A 73-residue minibinder against a bacterial HAD family hydrolase

The binder covers a patch of the target where a strand, rich in greasy side chains, runs between a group of arginines on one side and a short acidic and polar helix on the other. The target is a HAD family hydrolase from Bacteria, and the chain used here may be only one domain of it. Every structure and every outcome described on this page was computed, not measured in a laboratory, so whether any of these designs really binds is unknown.

Target sequence: MGSRILFSLDIDGTLEIGDPAGPITLTQVRELINRRCIVGSSSDRVIAEQRAMWEKHRIPVHFVAHKHRLDETQSNFQHLDRYIHIGDTDVDKRYAELHGFEFFCPEEFCSISH

Starting design: QLPDVSLEEIEAYVDSLPEDQSPGIEVNPRAIIALLRDMSRAQLLREVYLFPQGMPGNKRDARELVRELKARL

This is the structural model for those sequences.
Amino acid sequence: MGSRILFSLDIDGTLEIGDPAGPITLTQVRELINRRCIVGSSSDRVIAEQRAMWEKHRIPVHFVAHKHRLDETQSNFQHLDRYIHIGDTDVDKRYAELHGFEFFCPEEFCSISH
Amino acid sequence: QLPDVSLEEIEAYVDSLPEDQSPGIEVNPRAIIALLRDMSRAQLLREVYLFPQGMPGNKRDARELVRELKARL
């Protein structure tokens, strides 16, 4: 079987369209989707705001979620090989580790996307 | 070789799931089905059921995924 990976992306401090802007570009997000990864955002922003953001940029992400409930994200996408959360704060790291997600900061994205 | 999966088997699995939608996540079933482009009907049914490309864990979202699947079949 090929590796089936979920990418859970913070927005602010992580994506180029976040506030503050982070280093991960929308082109890179589209590349993850083209590789058939499960891709979505997990943020402190309300769900509707996250959905509107992705729709504005016409990126068909697979989910939008709260970053404190990665357990719900995992339960809605079961049986994957890897669950990765990318975010710029210790809060992102804590929630990832609490729920068995691998954690990377946004600057590490290139090393895990190859 | 993987066994063939019928739409009936997928529907039965979905009916076995809990009703609750997780309030901290919103899934996009159309995007999930789009991951399965360029597949035959048999491959699509197997990928949805046997090798989950993100089958939702609750009945409401899973039913929406099945609706999008049927529209593609």
């Amino acid at each position: 079987m090929g590796s089936r990976i979920l990418f859970s992306l913070d927005i602010d401090g992580t994506l180029e369209i976040g506030d503050p802007a982070g280093p991960i570009t929308l082109t890179q997000v589209r590349e993850l989707i083209n590789r058939r990864c499960i891709v979505g955002s997990s943020s402190d922003r309300v769900i509707a705001e996250q959905r509107a953001m992705w729709e504005k940029h016409r990126i068909p992400v697979h989910f939008v979620a709260h970053k404190h409930r990665l357990d719900e994200t995992q339960s809605n996408f079961q049986h994957l090989d890897r669950y990765i959360h990318i975010g710029d704060t210790d809060v992102d790291k804590r929630y990832a580790e609490l729920h068995g997600f691998e954690f990377f900061c946004p600057e590490e994205f290139c090393s895990i996307s190859h | 070789q993987l066994p063939d999966v019928s739409l009936e088997e997928i529907e039965a699995y979905v009916d076995s799931l809990p009703e609750d939608q997780s309030p901290g996540i919103e899934v996009n079933p159309r995007a999930i089905i789009a991951l399965l482009r360029d597949m035959s009907r048999a491959q699509l049914l197997r990928e949805v059921y046997l090798f989950p490309q993100g089958m939702p864990g609750n009945k409401r979202d899973a039913r929406e995924l099945v609706r999008e699947l049927k529209a593609r079949l």

In the starting model, the binder's first strand, residues 25 to 28, lay alongside the target strand that holds Phe63, Val64, Ala65 and His66, and the two chains shared backbone hydrogen bonds. The binder's Ile25 sat against Phe63, Ala65, Thr73 and Asn76 of the target. Its neighbor Glu26 paired with the target's Arg51, and Val27 rested on Phe77. The binder's second helix placed Ala31, Ile32 and Leu35 near the target's Pro60, His62, Arg36 and Phe77. Its third helix brought Glu47 to the target's Arg4 and Phe51 to Met1. Each step below edited the working design, meaning the best one so far, and was compared with it.

Step 1 was P23E, in the binder loop just before the first strand. Predicted binding was essentially unchanged, and the edit was not kept. Pro23 had only grazed the target's His66 and Glu72, and Glu23 did the same. One weak contact had replaced another, which fits the flat result.

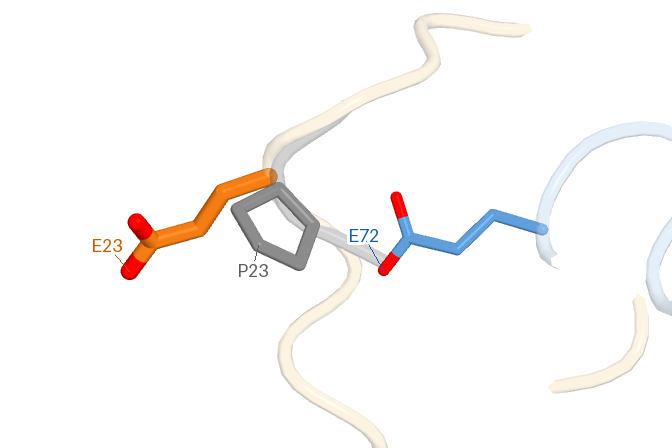
P23E in step 1, with the old side chain in gray, the new one in orange and the target's Glu72 in blue. Here and below, any dashes link polar atoms that lie close in one sampled model; only those that persist from model to model count as bonds in the text.

Step 2 combined P56R, in a binder loop after the third helix, with R72A, near the end of the fourth helix. The pair scored above the starting design and became the working design. Neither new side chain had a steady contact with the target; Pro56 had only brushed Asn76, and Arg72 had touched nothing. Elsewhere, the binder's Phe51 gained a contact with the target's Phe77, while Ser22 lost its hydrogen bond to Asn76. The direct contacts do not explain the gain, and the two edits cannot be separated.

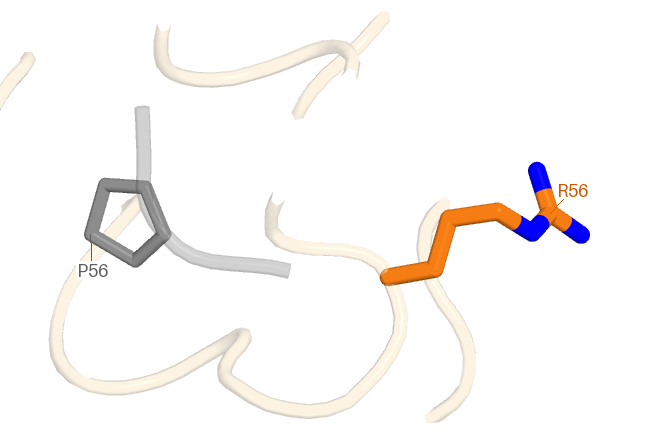
P56R in step 2, with the old binder laid onto the new pose; no target residue is close enough to be drawn.

Step 3 paired E47W, in the third helix, with N58Y, in the loop that follows it. Computed binding went down, and the working design stayed as it was. Glu47 had formed a salt bridge with the target's Arg4; Trp47 lay against Leu80 instead. Tyr58 looked productive by itself, with a hydrogen bond to the target's Glu72 and contact with Asn76. The likeliest cost is the lost charge pair, since tryptophan carries no charge to offer an arginine, but the two edits were not tested apart.

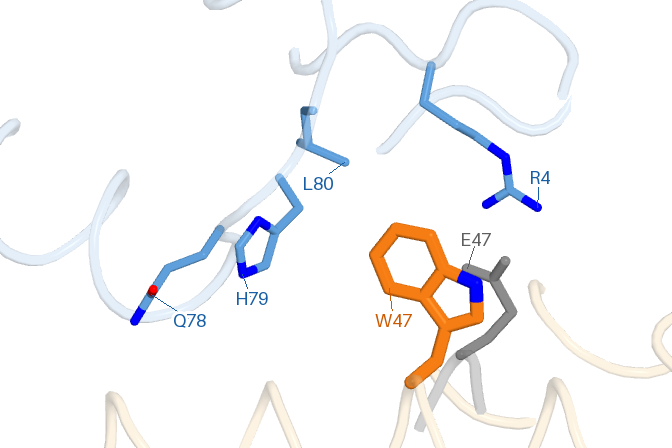
E47W in step 3, with the target's Arg4, Gln78, His79 and Leu80.

Step 4 was L35F, in the binder's second helix. It scored below the working design and was dropped. Leu35 had rested on the target's Arg36, Ile38 and His62. Phe35 kept the first two and reached Arg4, but gave up His62. The larger ring may have fitted less well here, though the contacts were exchanged more than lost, so this reading is tentative.

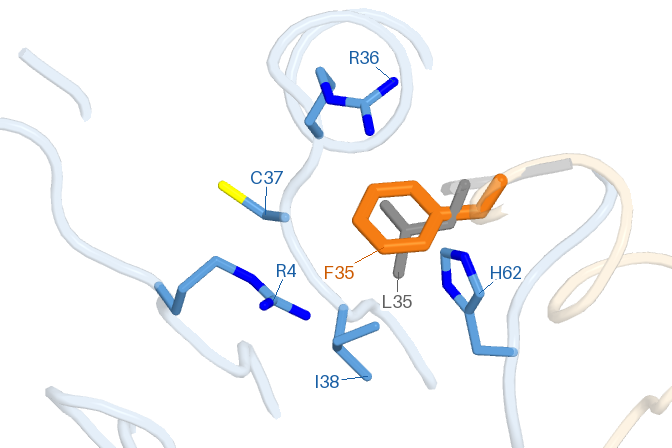
L35F in step 4, with the target's Arg4, Arg36, Cys37, Ile38 and His62.

Step 5 brought together E26T in the first strand, L35E in the second helix and M55L at the end of the third. Predicted binding was greatly reduced, and none of the edits was kept. Thr26 held its backbone pairing with the target's Val64 but lost the salt bridge to Arg51. Glu35 gained a salt bridge with Arg36 and a hydrogen bond to His62, yet no longer touched Ile38. Leu55 lost a slight contact with Ser75 and Asn76. An uncharged threonine cannot replace glutamate's attraction to Arg51, which may account for part of the fall; the share of each edit is unknown.

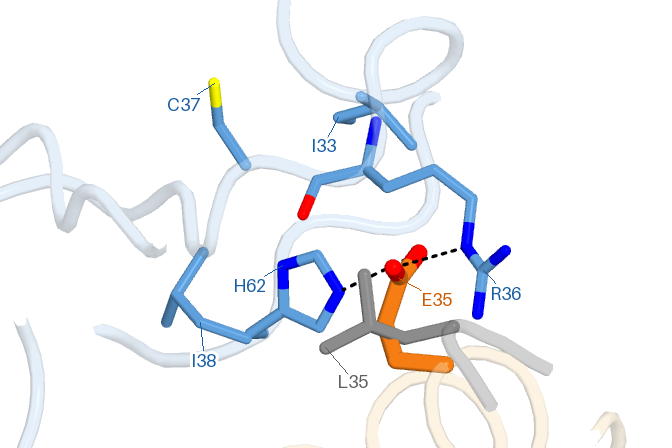
L35E in step 5, with the target's Ile33, Arg36, Cys37, Ile38 and His62.

Step 6 returned to P23E, now in the background of P56R and R72A. This time the computed binding went up, and the edit was carried forward. Pro23 had only grazed the target's Glu72, whereas the backbone of Glu23 formed a hydrogen bond to His66. Nearby, the binder's Ser22 gained a hydrogen bond to Glu72 as Gly24 lost its own backbone bond to that residue. Proline's backbone has less capacity for hydrogen bonding than that of other residues, so relieving that limit may have helped. The bond was absent when the same edit was tried in step 1, which agrees with the flat result there.

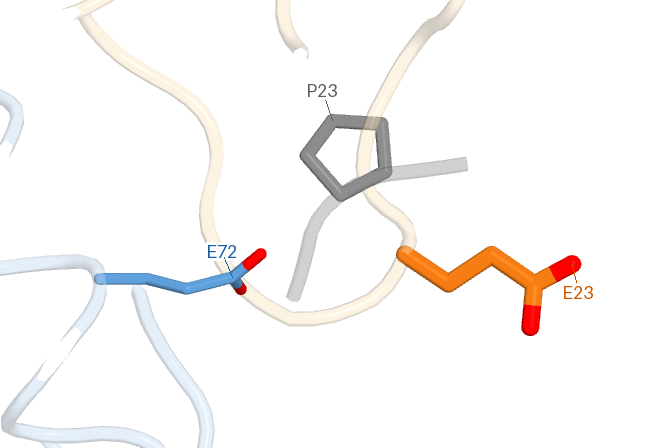
P23E in step 6, with the target's Glu72.

Step 7 joined I10V, in the first helix and away from the target, to V27I, in the first strand. The result scored far below the working design, and both edits were dropped. Val27 had touched the target's Asn76 and Phe77; Ile27 kept only Phe77. Leu35 and Ile32 both picked up contact with His62, so the total contact did not simply shrink. The extra bulk at position 27 may have been hard to place, but I10V could have contributed too.

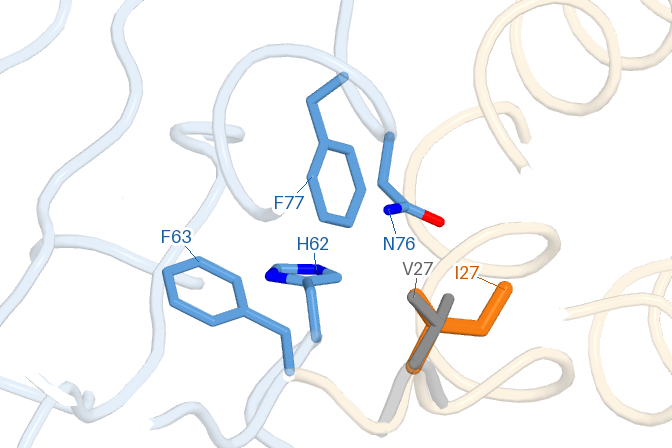
V27I in step 7, with the target's His62, Phe63, Asn76 and Phe77.

Step 8 tried V27I again, together with E68A in the fourth helix, which does not meet the target. Predicted binding was again much reduced, and the working design stood. Ile27 once more lost Asn76 and kept Phe77. The binder's Ile25 also let go of the target's Glu72, and the backbone bond from Gly24 appeared there instead. The repeated loss at position 27 adds to the suspicion about isoleucine, without isolating it.

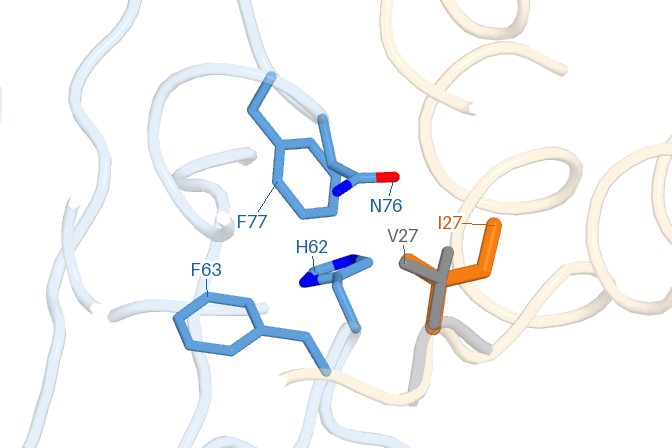
V27I in step 8, with the target's His62, Phe63, Asn76 and Phe77.

Step 9 changed three binder residues: I25L and E26D in the first strand, and R37E in the loop after the second helix. It scored far below the working design and was rejected. Ile25 had touched five target residues, Phe63, Ala65, Glu72, Thr73 and Asn76; Leu25 kept only Phe63 and Asn76. Asp26 still paired with Arg51 and kept its backbone bond to Val64, but its shorter side chain no longer lay against Ile47, Arg51 and Val64. Residue 37 only grazed Arg36 before and after. The thinner contact at position 25 is a plausible cause, shared to an unknown degree with the others.

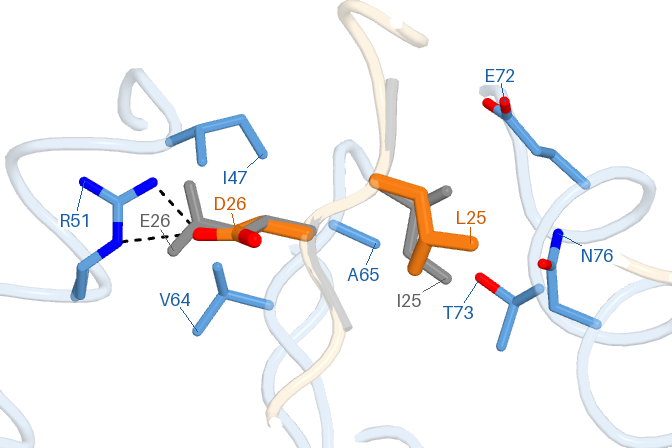
I25L and E26D in step 9, with the target's Ile47, Arg51, Val64, Ala65, Glu72, Thr73 and Asn76.

Step 10 set V27I beside G54P, at the end of the third helix. Computed binding went down by a large margin, and neither edit was kept. Ile27 lost Asn76 as before. Gly54 had made a backbone hydrogen bond to the target's Ser75, and Pro54 made no steady contact at all. New contacts from Ile32 to His62 and from Phe51 to Ile38 did not rescue the score. Both changes removed something, so the blame cannot be divided.

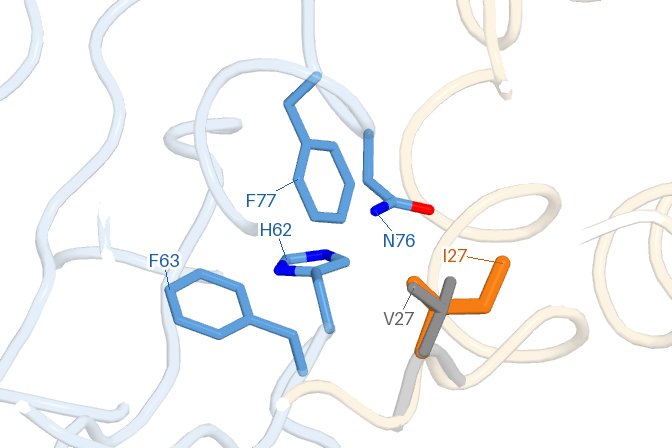
V27I in step 10, with the target's His62, Phe63, Asn76 and Phe77.

Step 11 combined I25Y, in the first strand, with I32V, in the second helix. The pair scored far below the working design and was set aside. Tyr25 added Arg69 and a hydrogen bond to Thr73 but lost Asn76. Val32 kept Phe77 and gained His62. On paper these are fair exchanges, so the listed contacts do not explain so large a drop; the bulk of the tyrosine ring is one possible cause.

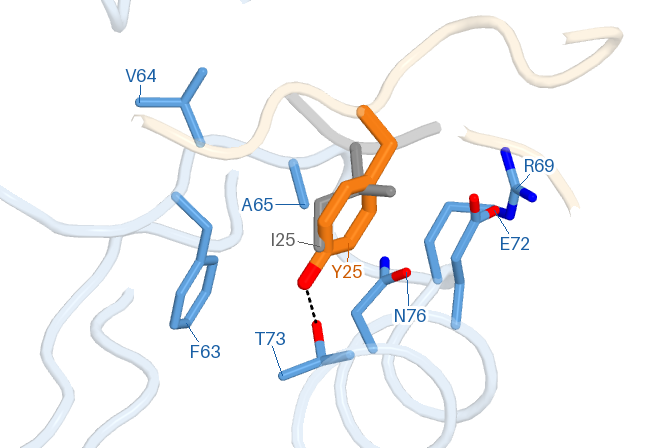
I25Y in step 11, with the target's Phe63, Val64, Ala65, Arg69, Glu72, Thr73 and Asn76.

Step 12 made three edits in the binder's third helix: Q43E, Y49F and P52A. Predicted binding was improved, and all three joined the working design. None of these positions had a steady contact with the target before or after. Phe51, next to the edited Ala52, gained the target's Ile38, while Gly54 lost its backbone bond to Ser75. An effect within the binder itself is possible, since proline is generally a poor fit inside a helix, but the contacts cannot show which edit mattered.

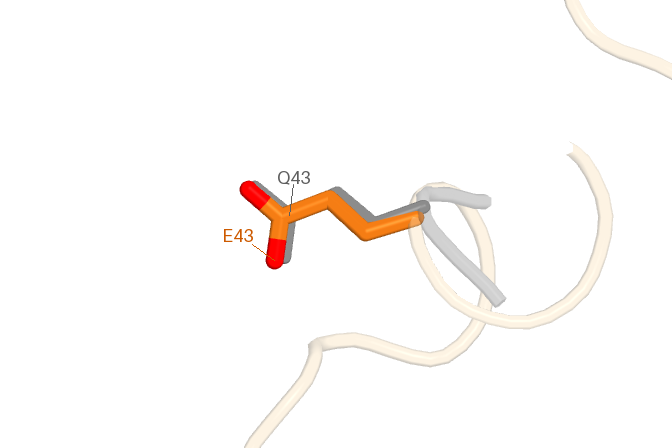
Q43E in step 12; no target residue is close enough to be drawn.

Step 13 edited three contact residues at once: I25W in the first strand, A31L in the second helix and F51D in the third. Computed binding fell by a large margin, and the working design was retained. Before the change, Ile25 had its five target contacts, Ala31 touched His62, and Phe51 met Ile38 and Phe77. Afterward the model no longer gave a trustworthy placement for the binder, so no new contacts can be read. Putting a charged aspartate where a greasy ring had been is an unfavorable trade in general, but no single edit can be blamed.

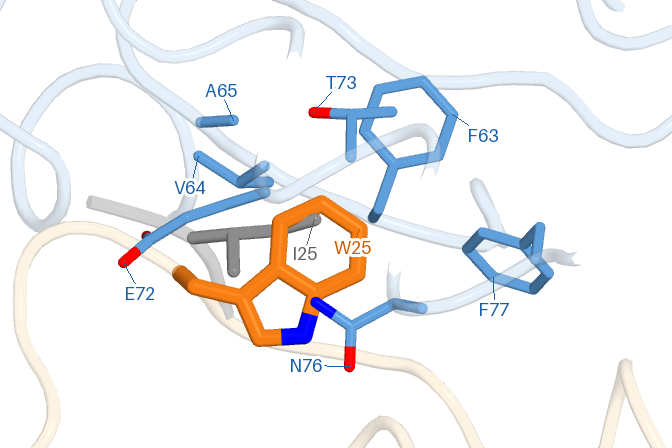
I25W in step 13, with the target's Phe63, Val64, Ala65, Glu72, Thr73, Asn76 and Phe77.

Step 14 placed three polar side chains in a row: S22Q and G24Q in the loop, and I25N at the start of the strand. The design scored below the working one and was not adopted. Gln22 lost the hydrogen bond to the target's Glu72, and Gln24 lost the backbone bonds to His66 and Glu72. Asn25 recovered some of this, with a side-chain bond to the backbone of His66 and a backbone bond to Glu72, but it no longer touched Phe63, Thr73 or Asn76. A polar side chain is a weaker partner for Phe63 than isoleucine, which may be part of the cost.

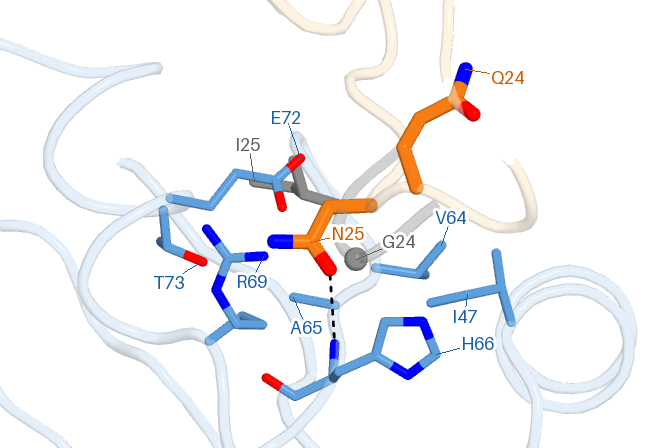
I25N and G24Q in step 14, with the target's Ile47, Val64, Ala65, His66, Arg69, Glu72 and Thr73.

Step 15 paired A31L with L35V, one turn apart in the second helix. Predicted binding was much reduced, and both were discarded. Leu31 kept His62 and added Pro60; Val35 kept Ile38, gained His62 and bonded to Arg36 through its backbone. Yet the binder's Asn28 lost its side-chain bond to the backbone of Val61, and Phe51 lost Ile38. The larger residue at 31 may have disturbed its surroundings, though L35V changed at the same time.

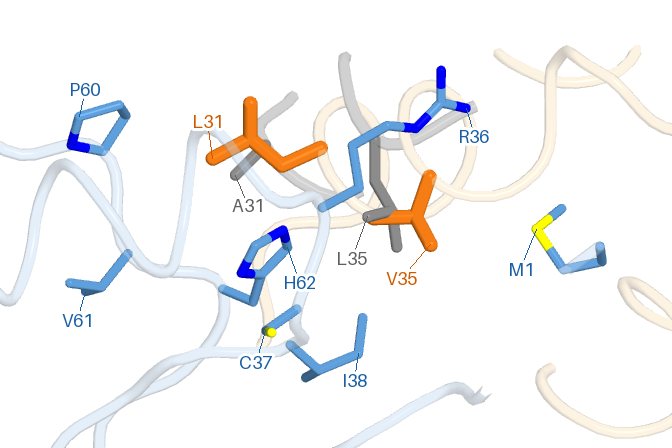
L35V and A31L in step 15, with the target's Met1, Arg36, Cys37, Ile38, Pro60, Val61 and His62.

Step 16 was E23R, in the loop, with I25Q, in the strand. It scored far below the working design, which stayed in place. Arg23 lost the backbone bond to the target's His66 and only grazed Glu72. Gln25 gained hydrogen bonds to Thr73 and Asn76 but lost its contact with Phe63. As with asparagine, a polar side chain gives up greasy contact here, a likely but unproven cause.

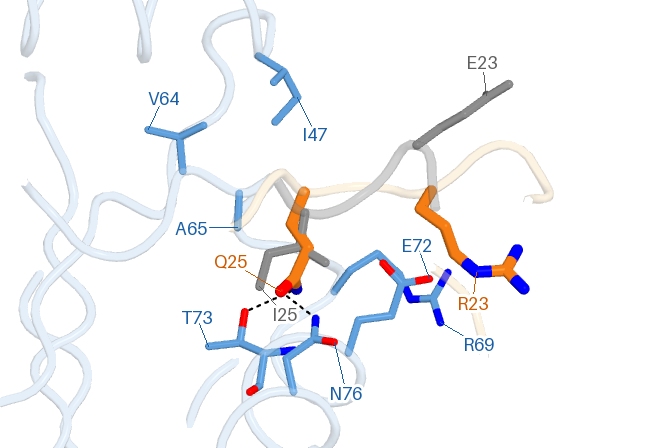
I25Q and E23R in step 16, with the target's Ile47, Val64, Ala65, Arg69, Glu72, Thr73 and Asn76.

Step 17 tested L35F again, now on the later working design. Computed binding was about level, and leucine was kept. Leu35 had touched the target's Arg36 and Ile38; Phe35 held both and added Arg4 and Cys37, while Phe51 lost Ile38. Gains and losses may have canceled. In step 4 the same edit had also cost the contact with His62, which leucine no longer made in this background.

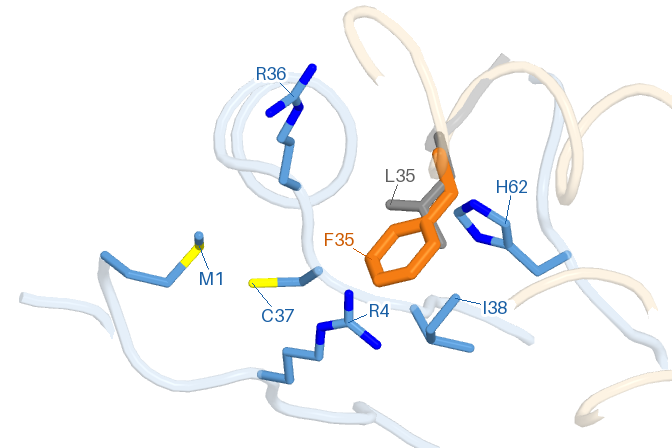
L35F in step 17, with the target's Met1, Arg4, Arg36, Cys37, Ile38 and His62.

Step 18 was I32F alone, in the second helix. It scored below the working design and was not kept. Ile32 had rested on the target's Phe77, but Phe32 only skimmed Phe77 and His62. The binder's Glu47 also lost its salt bridge with Arg4. The larger ring probably did not fit the space that isoleucine had filled.

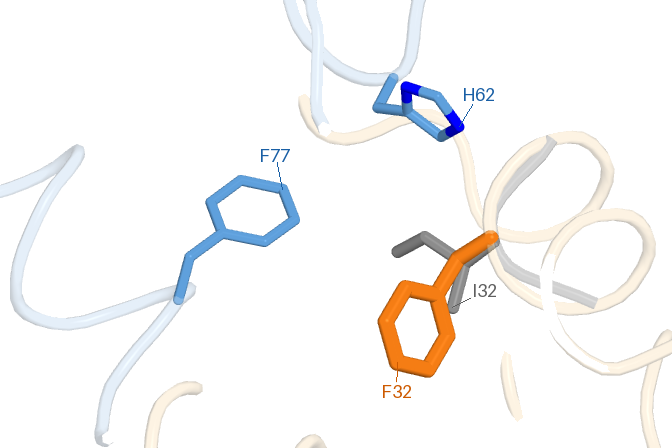
I32F in step 18, with the target's His62 and Phe77.

Step 19 was I25M alone, in the first strand. Predicted binding was practically unchanged, and isoleucine stayed. Met25 kept all five of the target contacts made by Ile25 and added Phe77, while the backbone of Glu23 lost its bond to His66. Both side chains are greasy and of similar size, which fits the even result.

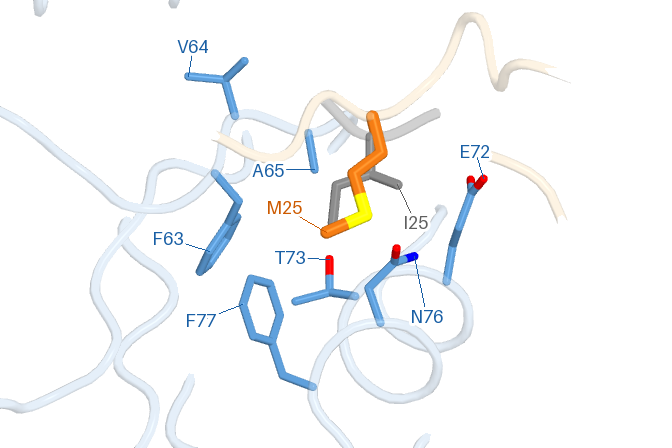
I25M in step 19, with the target's Phe63, Val64, Ala65, Glu72, Thr73, Asn76 and Phe77.

The best design overall was therefore the one reached at step 12, carrying P23E, Q43E, Y49F, P52A, P56R and R72A. It scored far above the starting design, and its modelled interface is confident.

Final design: QLPDVSLEEIEAYVDSLPEDQSEGIEVNPRAIIALLRDMSRAELLREVFLFAQGMRGNKRDARELVRELKAAL

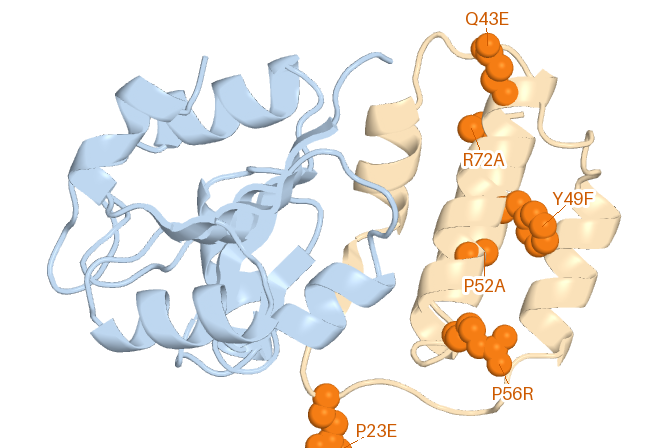
The whole final complex, with the target in pale blue, the binder in pale orange and the side chains that differ from the start as orange spheres.

What the predictions favor on this target is a greasy strand flanked by well-placed acids. Position 25 carries the center and needs a flexible, greasy side chain that reaches Phe63, Ala65 and Thr73: isoleucine and methionine came out level, while leucine, tyrosine, tryptophan, asparagine and glutamine all appeared in designs that scored lower, though always alongside other edits. Valine is the safer choice at 27, since all three sets containing isoleucine fell far. At 32, isoleucine is favored over phenylalanine, which lost when tested alone. Alanine suits 31, with leucine present in two poor combinations. Leucine remains the choice at 35, where phenylalanine was worse once and level once.

The target's arginines call for acids: glutamate at 26 for Arg51 and at 47 for Arg4, although the evidence against replacing either comes from grouped edits. In the loop, serine at 22 and glycine at 24 keep hydrogen bonds near Glu72 and His66, and glutamate at 23 helped once the background had changed. Phe51 adds greasy contact with Ile38 and Phe77. The things to avoid are extra bulk at 27, 31 and 32, polar groups facing Phe63, and the loss of acids that face arginines. Finally, two of the three improvements came from edits with no steady contact of their own, so positions away from the interface deserve testing too, even when the contacts cannot say why they help.